The target, a response regulatory domain-containing protein from Pseudomonas: MNRLVLIAEDERLLAEMLRDIFEEHECEVLVFSTADDACRYLEQNHPPLDLLFTDVRMPGSKTGFDLALSARRLQPTLPIVVSSGYFDGPAQHLSEMTLLPKPWNLERLLTVCSLKRS

The starting design, a 69-residue minibinder: SAENERRTQSLRDQLMAKIQELAFLKEELRQVEEAGDDPGLAEMLRGQIAEVKEQIIKLLKQFKHARKQ

The predicted pose of the binder on its target:
Amino acid sequence: MNRLVLIAEDERLLAEMLRDIFEEHECEVLVFSTADDACRYLEQNHPPLDLLFTDVRMPGSKTGFDLALSARRLQPTLPIVVSSGYFDGPAQHLSEMTLLPKPWNLERLLTVCSLKRS
Amino acid sequence: SAENERRTQSLRDQLMAKIQELAFLKEELRQVEEAGDDPGLAEMLRGQIAEVKEQIIKLLKQFKHARKQ
């Protein structure tokens, strides 16, 4: 039974690599290039996610923090990983989110997304 | 084959690092262009972006080749 992961990432190649990585670890993946589209999808479909992975800055009117807030409102216990960059300023501290500062590598990604076997 | 798997994951890490570097340079360029007061820096950043894009293309080819083996 596969975990359902939503990925919000606007860099196409990175999104494809993330999809491949999560699929290699027995996940089904939904990918969006904007927080706006991801928010709309969540509100309309209410999918039972096992993980949300989002970048902070993407095209559109919403950020990954906005997406995380919307997702948490719909699923209060959803694990959320926010990939934060240098230009995103001080972390906007949402309770029970994991911040993944850029740059990150495969080992760190697998660890914070609970995909690494130890 | 374990050697190939190690190489594939190393290439994946290098590729992800370069893609993240590209995103950083693009944002830096956006800020410099918005300020509009340093066309020399903007041109240098465009050159760096072009170089990183070429490096990404090469890494992607190597990664796809290694993954098929």

The site centers on a hydrophobic patch formed by target helix residues L13, L14, M17, I21, L106 and L109. Target loops add Y86, F87, P103 and W104, and the polar rim includes E11, D20, E24, H25 and R117. The binder starts out resting mainly on its helix 1, with some support from helix 2.

All structures and binding effects described here are computed, not measured. Each variant is built on and compared with the template, the best design so far, which is initially the starting design. Mutations are always in the binder.

Q20→R and I57→R change a helix 1 glutamine that lies against target P103 and hydrogen-bonds to W104, and a helix 2 isoleucine with no lasting target contact. The pair is computed to be strongly unfavorable. No reliable pose emerges, so contacts cannot show which arginine is responsible.

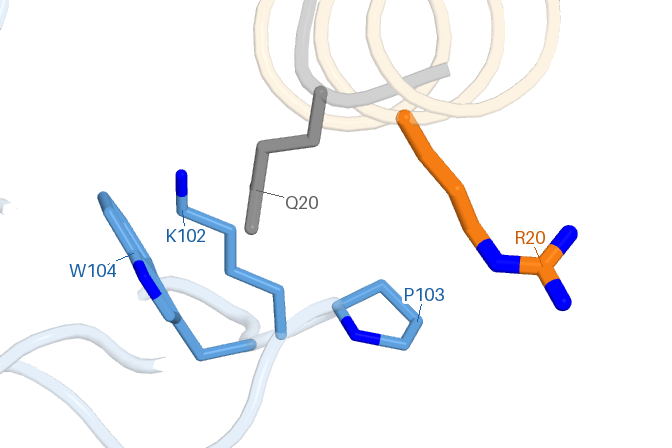
Q20→R near target K102, P103 and W104, with the old side chain gray, the new one orange and target residues blue. Dashes in these pictures mark polar contacts in a single prediction; the text follows the consensus of the predictions, so the two can differ.

M16→K and I19→K replace two helix 1 side chains, the first touching target L14, M17, I21 and L106, the second target E11, L13 and L14. The computed effect is strongly unfavorable. The binder adopts a different pose, with K16 disengaged and K19 only grazing target L13. Burying charged groups against this hydrophobic patch is probably too costly.

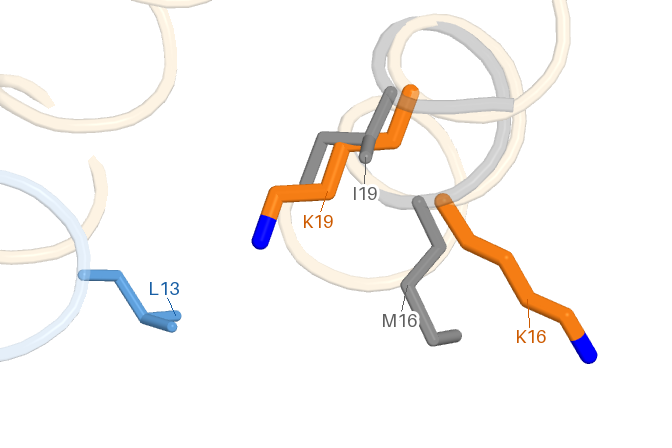
M16→K and I19→K near target L13, with the old binder superimposed on the new pose.

R12→A shortens an arginine that lies across target M17 and I21 and pairs with E24, while E28→V alters a residue that just brushes target F87. Together they are computed to be unfavorable. The pose shifts, A12 touches target L106, and V28 has no stable partner. Binder M16 and I19 also lose some hydrophobic packing, which may contribute.

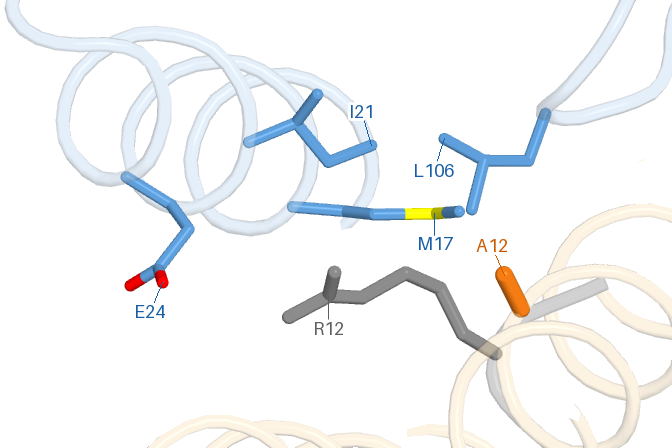
R12→A among target M17, I21, E24 and L106.

Q20→G and Q31→R remove the glutamine hydrogen-bonded to target W104 and the one resting on target F87. This variant is computed to be highly unfavorable. In a shifted pose, G20 hardly reaches target P103, R31 holds no contact, and binder D13 loses its hydrogen bond to the target L106 backbone. Glycine may both leave a gap and loosen the helix.

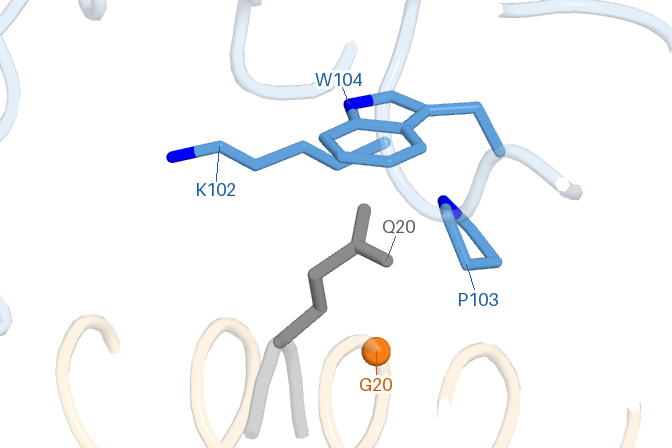
Q20→G beside target K102, P103 and W104.

In the variant with L15→I and R30→Y, the original leucine touches target M17 and the arginine sits near the like charge of target R57. The result is computed to be strongly unfavorable. I15 still meets target M17, Y30 finds no steady partner, and binder M16 loses target L14. These modest changes do not explain so large a penalty.

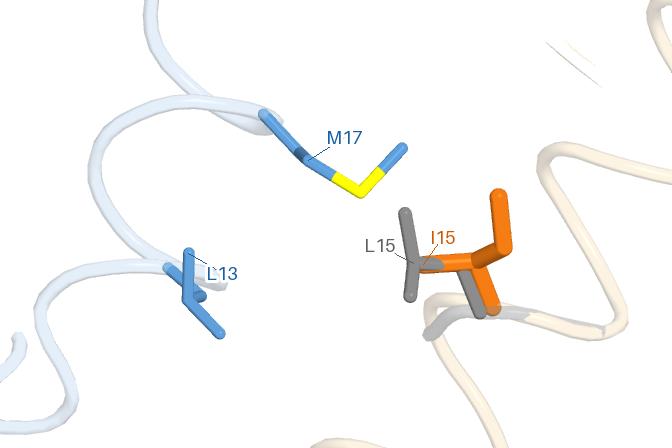
L15→I with target L13 and M17.

I19→T puts a smaller, more polar residue where isoleucine meets target E11, L13 and L14, and E27→D shortens a glutamate that pairs with target R57 and touches F87. The combination is computed to be very unfavorable. T19 retains both target leucines, while D27 touches R57 without a salt bridge. Thinner hydrophobic cover and lost charge pairing could both matter.

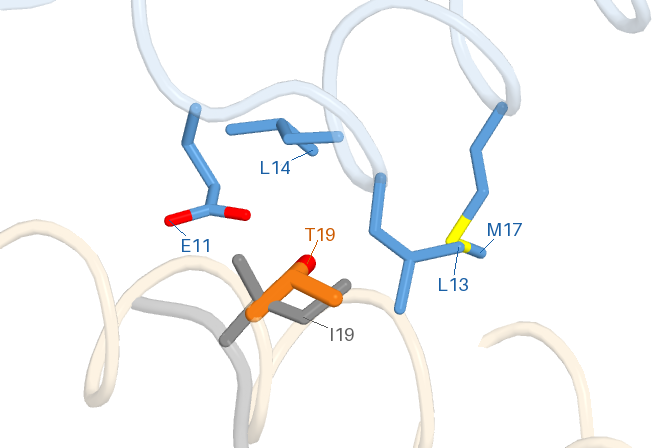
I19→T against target E11, L13, L14 and M17.

Q9→M and I56→W alter a helix 1 contact with target L106 and a faint helix 2 contact with target L13. The computed outcome is strongly unfavorable, and the binder cannot be placed with confidence. Tryptophan may be too bulky here, though there is no dependable structure to support that.

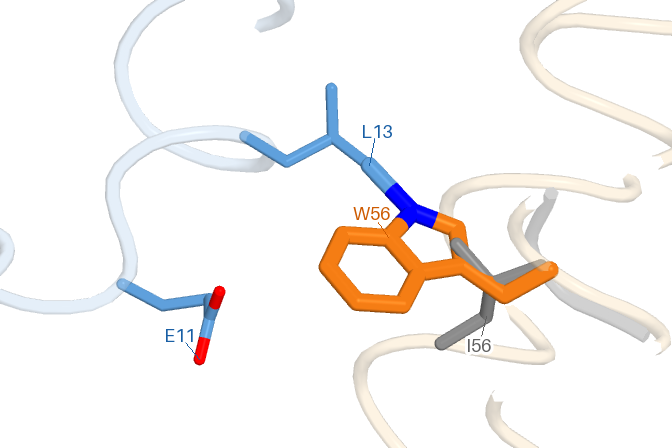
I56→W near target E11 and L13.

F24→K replaces a ring lying against target Y86 and F87, and R67→H replaces the salt-bridge partner of target D20. These mutations are computed to be unfavorable. K24 keeps only target Y86 and H67 disengages, although binder E28 picks up target F87. Either the reduced aromatic packing or the missing salt bridge could account for the decline.

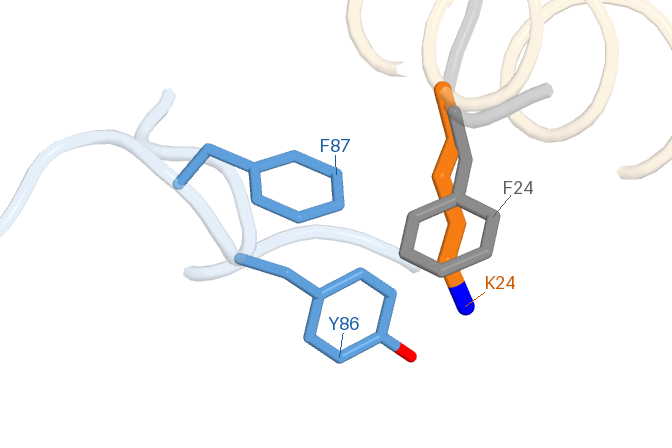
F24→K beside target Y86 and F87.

Q20→F and E27→L bring nonpolar side chains to positions that hydrogen-bond to target W104 and pair with target R57, respectively. The variant is computed to be unfavorable. F20 contacts target L14, K102, P103 and W104, while L27 has no persistent contact. The added packing apparently fails to repay the lost polar interactions.

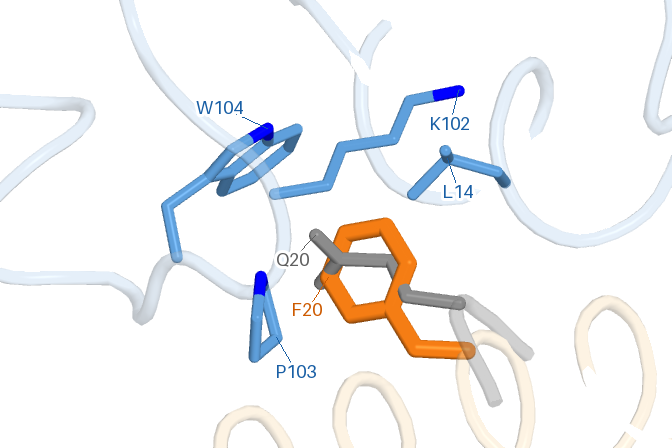
Q20→F among target L14, K102, P103 and W104.

R12→F and I19→F place two rings on helix 1, where arginine spans target M17, I21 and E24 and isoleucine covers target E11, L13 and L14. This pair is computed to be strongly favorable and becomes the template. F12 nestles among target M17, W104, N105, L106 and L109, and F19 adds target M17 to the isoleucine's partners. The pose shifts, bringing binder K53 and I56 onto target L13 and drawing binder M16 off target L14 and M17. Fuller coverage of the hydrophobic patch is the likely gain, though neither ring is tested alone.

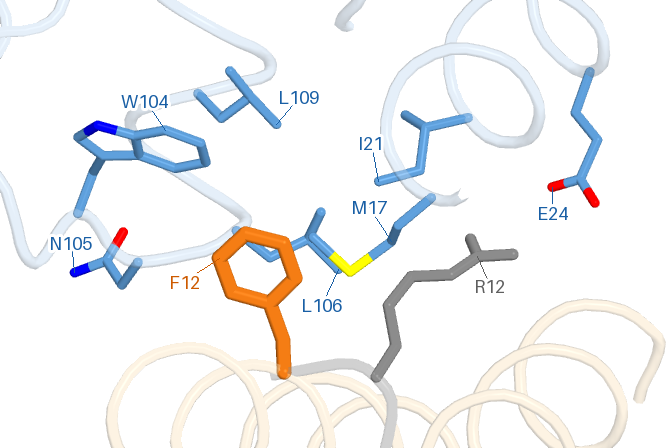
R12→F with target M17, I21, E24, W104, N105, L106 and L109.

On this template, L15→I and K53→L change residues that touch target M17 and L13, respectively. The effect is computed to be neutral. I15 keeps its contact, L53 only skims target E11 and L13, and binder F19 loses target M17. Isoleucine thus seems tolerable at 15, so the earlier penalty may reflect R30→Y or the earlier pose.

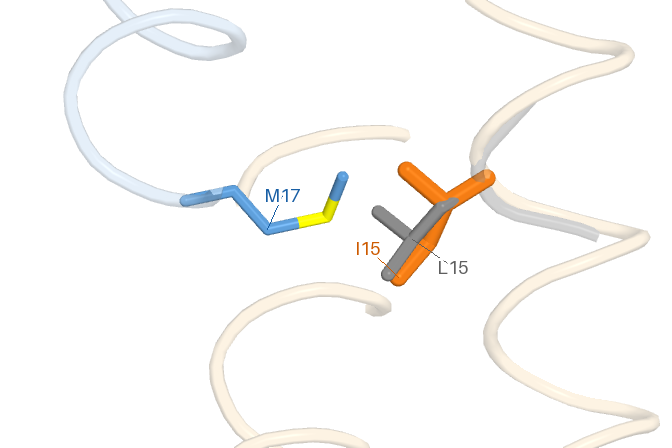
L15→I next to target M17.

F12→N removes the ring seated between target M17 and L106, and D13→E lengthens a residue in marginal contact with target N105. Computed binding is essentially unchanged, and the template stays. N12 touches target N105 and hydrogen-bonds to the L106 backbone, E13 is unengaged, and binder K64 gains a salt bridge to target D20. These polar interactions may offset the lost packing, suggesting that position 12 need not be aromatic.

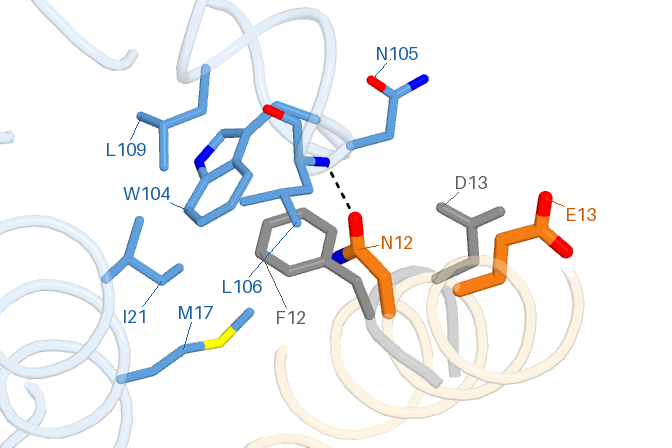
F12→N and D13→E with target M17, I21, W104, N105, L106 and L109.

M16→F and E27→L act on residues that now rest against target W104 and F87, respectively. The variant is computed to be about even with the template. F16 spreads over target K102, P103 and W104, but L27 leaves the interface and binder F12 loses target L109. The gains and losses plausibly cancel.

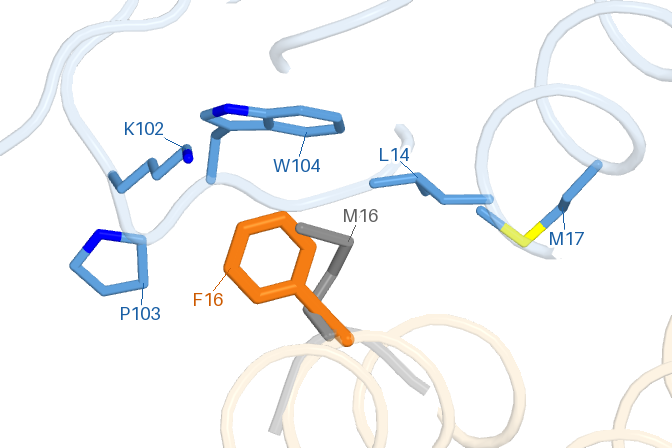
M16→F near target L14, M17, K102, P103 and W104.

In helix 2, L60→I reshapes a leucine bridging target L13 and M17, and R67→N shortens an arginine now paired with target E24. The two are computed to be unfavorable. I60 retains only target L13, and N67 scarcely reaches E24. A new salt bridge from binder K64 to target D20 appears insufficient to compensate.

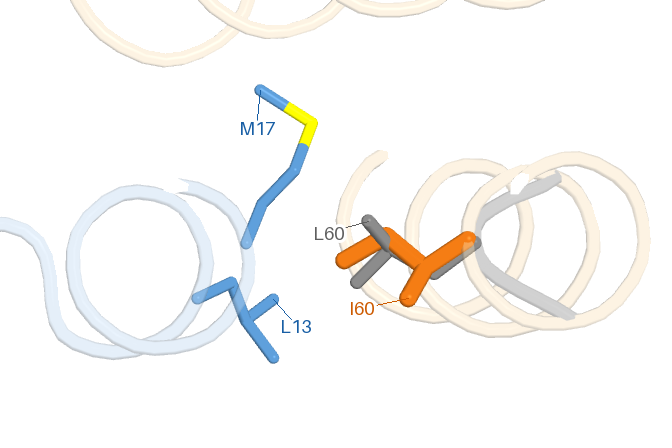
L60→I against target L13 and M17.

T8→I changes a threonine at the fringe of target L106, while R67→Y replaces the arginine paired with target E24. The computed effect is favorable, and both mutations join the template. Y67 lies against target I21, E24, H25 and R117, hydrogen-bonding to H25 and, through a backbone bond, to R117. Binder E5 also pairs with target R117, whereas I8 only brushes L106 and R117. The contacts point to tyrosine, whose ring and hydroxyl suit this partly polar edge, but its effect is not isolated.

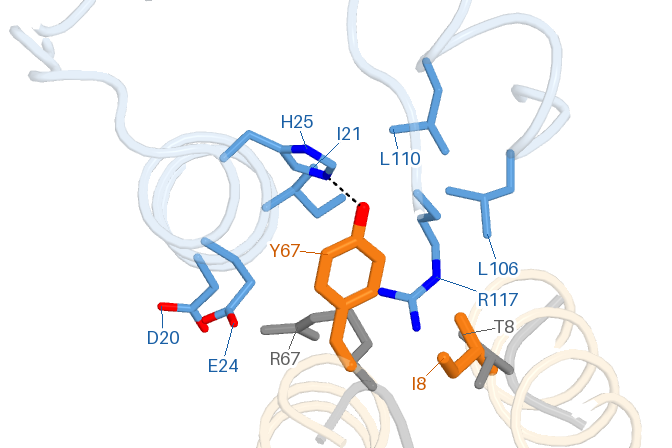
R67→Y and T8→I with target D20, I21, E24, H25, L106, L110 and R117.

F19→R puts a charge in place of the ring covering target E11, L13, L14 and M17, and K64→E reverses the charge paired with target D20. The variant is computed to be strongly unfavorable, with no trustworthy pose. Arginine on the hydrophobic patch and glutamate facing an aspartate are both plausible causes.

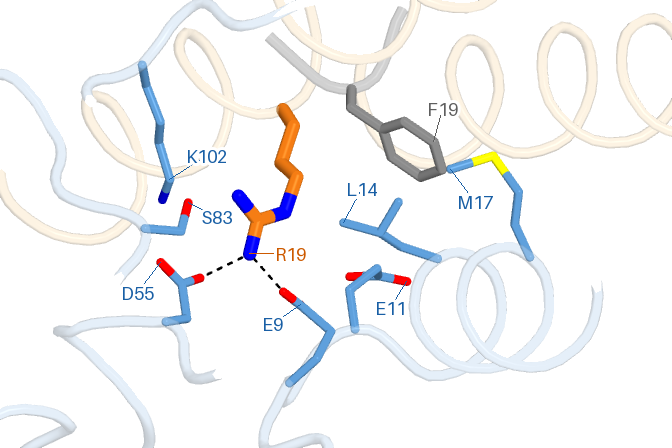
F19→R with target E9, E11, L14, M17, D55, S83 and K102.

L60→P and K64→G replace the helix 2 leucine on target L13 and M17 and the lysine paired with target D20. The computed result is highly unfavorable. P60 touches target L13 and E16, G64 has little contact, and binder K68 takes over the salt bridge. Proline and glycine both tend to destabilize helices, which probably compounds the lost packing.

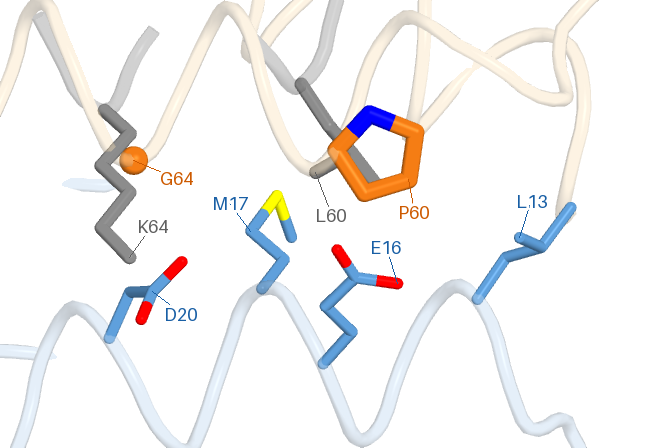
L60→P and K64→G beside target L13, E16, M17 and D20.

F12→G strips away the ring contacting target M17, W104, N105, L106 and L109, while M16→W enlarges the residue on target P103 and W104. This combination is computed to be unfavorable. W16 adds target K102, but G12 makes no lasting contact, and binder contacts with target Y86 and F87 are lost. Unlike asparagine, glycine seems to offer nothing in exchange for the ring, though tryptophan may share the blame.

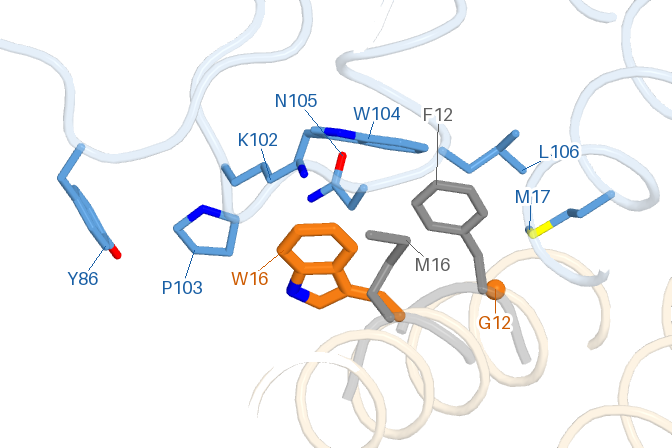
M16→W and F12→G with target M17, Y86, K102, P103, W104, N105 and L106.

E5→D shortens the glutamate paired with target R117, and K53→L replaces the lysine lying on target L13. The pair is computed to be neutral, leaving the template in place. D5 loses the salt bridge and L53 only grazes target E11 and L13, suggesting that neither original contact contributes much.

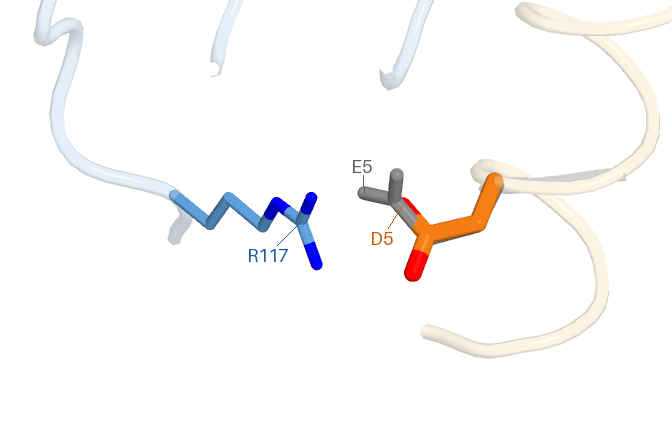
E5→D near target R117.

The best design overall, computed to be strongly favorable relative to the start, carries T8→I, R12→F, I19→F and R67→Y: SAENERRIQSLFDQLMAKFQELAFLKEELRQVEEAGDDPGLAEMLRGQIAEVKEQIIKLLKQFKHAYKQ

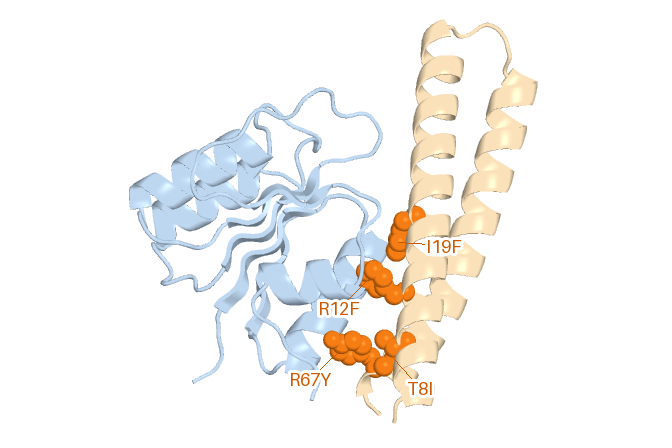
The final complex, with the target pale blue, the binder pale orange and side chains that differ from the start as orange spheres.

The predictions favor a binder that covers the target's L13, L14, M17 and I21 patch with nonpolar side chains from both helices. In the best design, binder F19 is central, supported by L15, I56, I57, L60 and F63. Binder position 12 does best when it engages the target around N105 and L106, through phenylalanine packing or, comparably, an asparagine hydrogen bond. Position 16 suits methionine or phenylalanine against target P103 and W104. At the rim, the predictions favor tyrosine at binder 67 beside target H25 and R117, lysine at 64 opposite target D20, and retaining glutamine at 20. Binder positions 5 and 53 appear more forgiving.

Because the mutations come in pairs, each preference is an inference. With that limit, the predictions argue against charged residues at binder 16 and 19, glycine or alanine at 12, tryptophan at 56, an acid facing target D20, and proline or glycine within the contacting helices.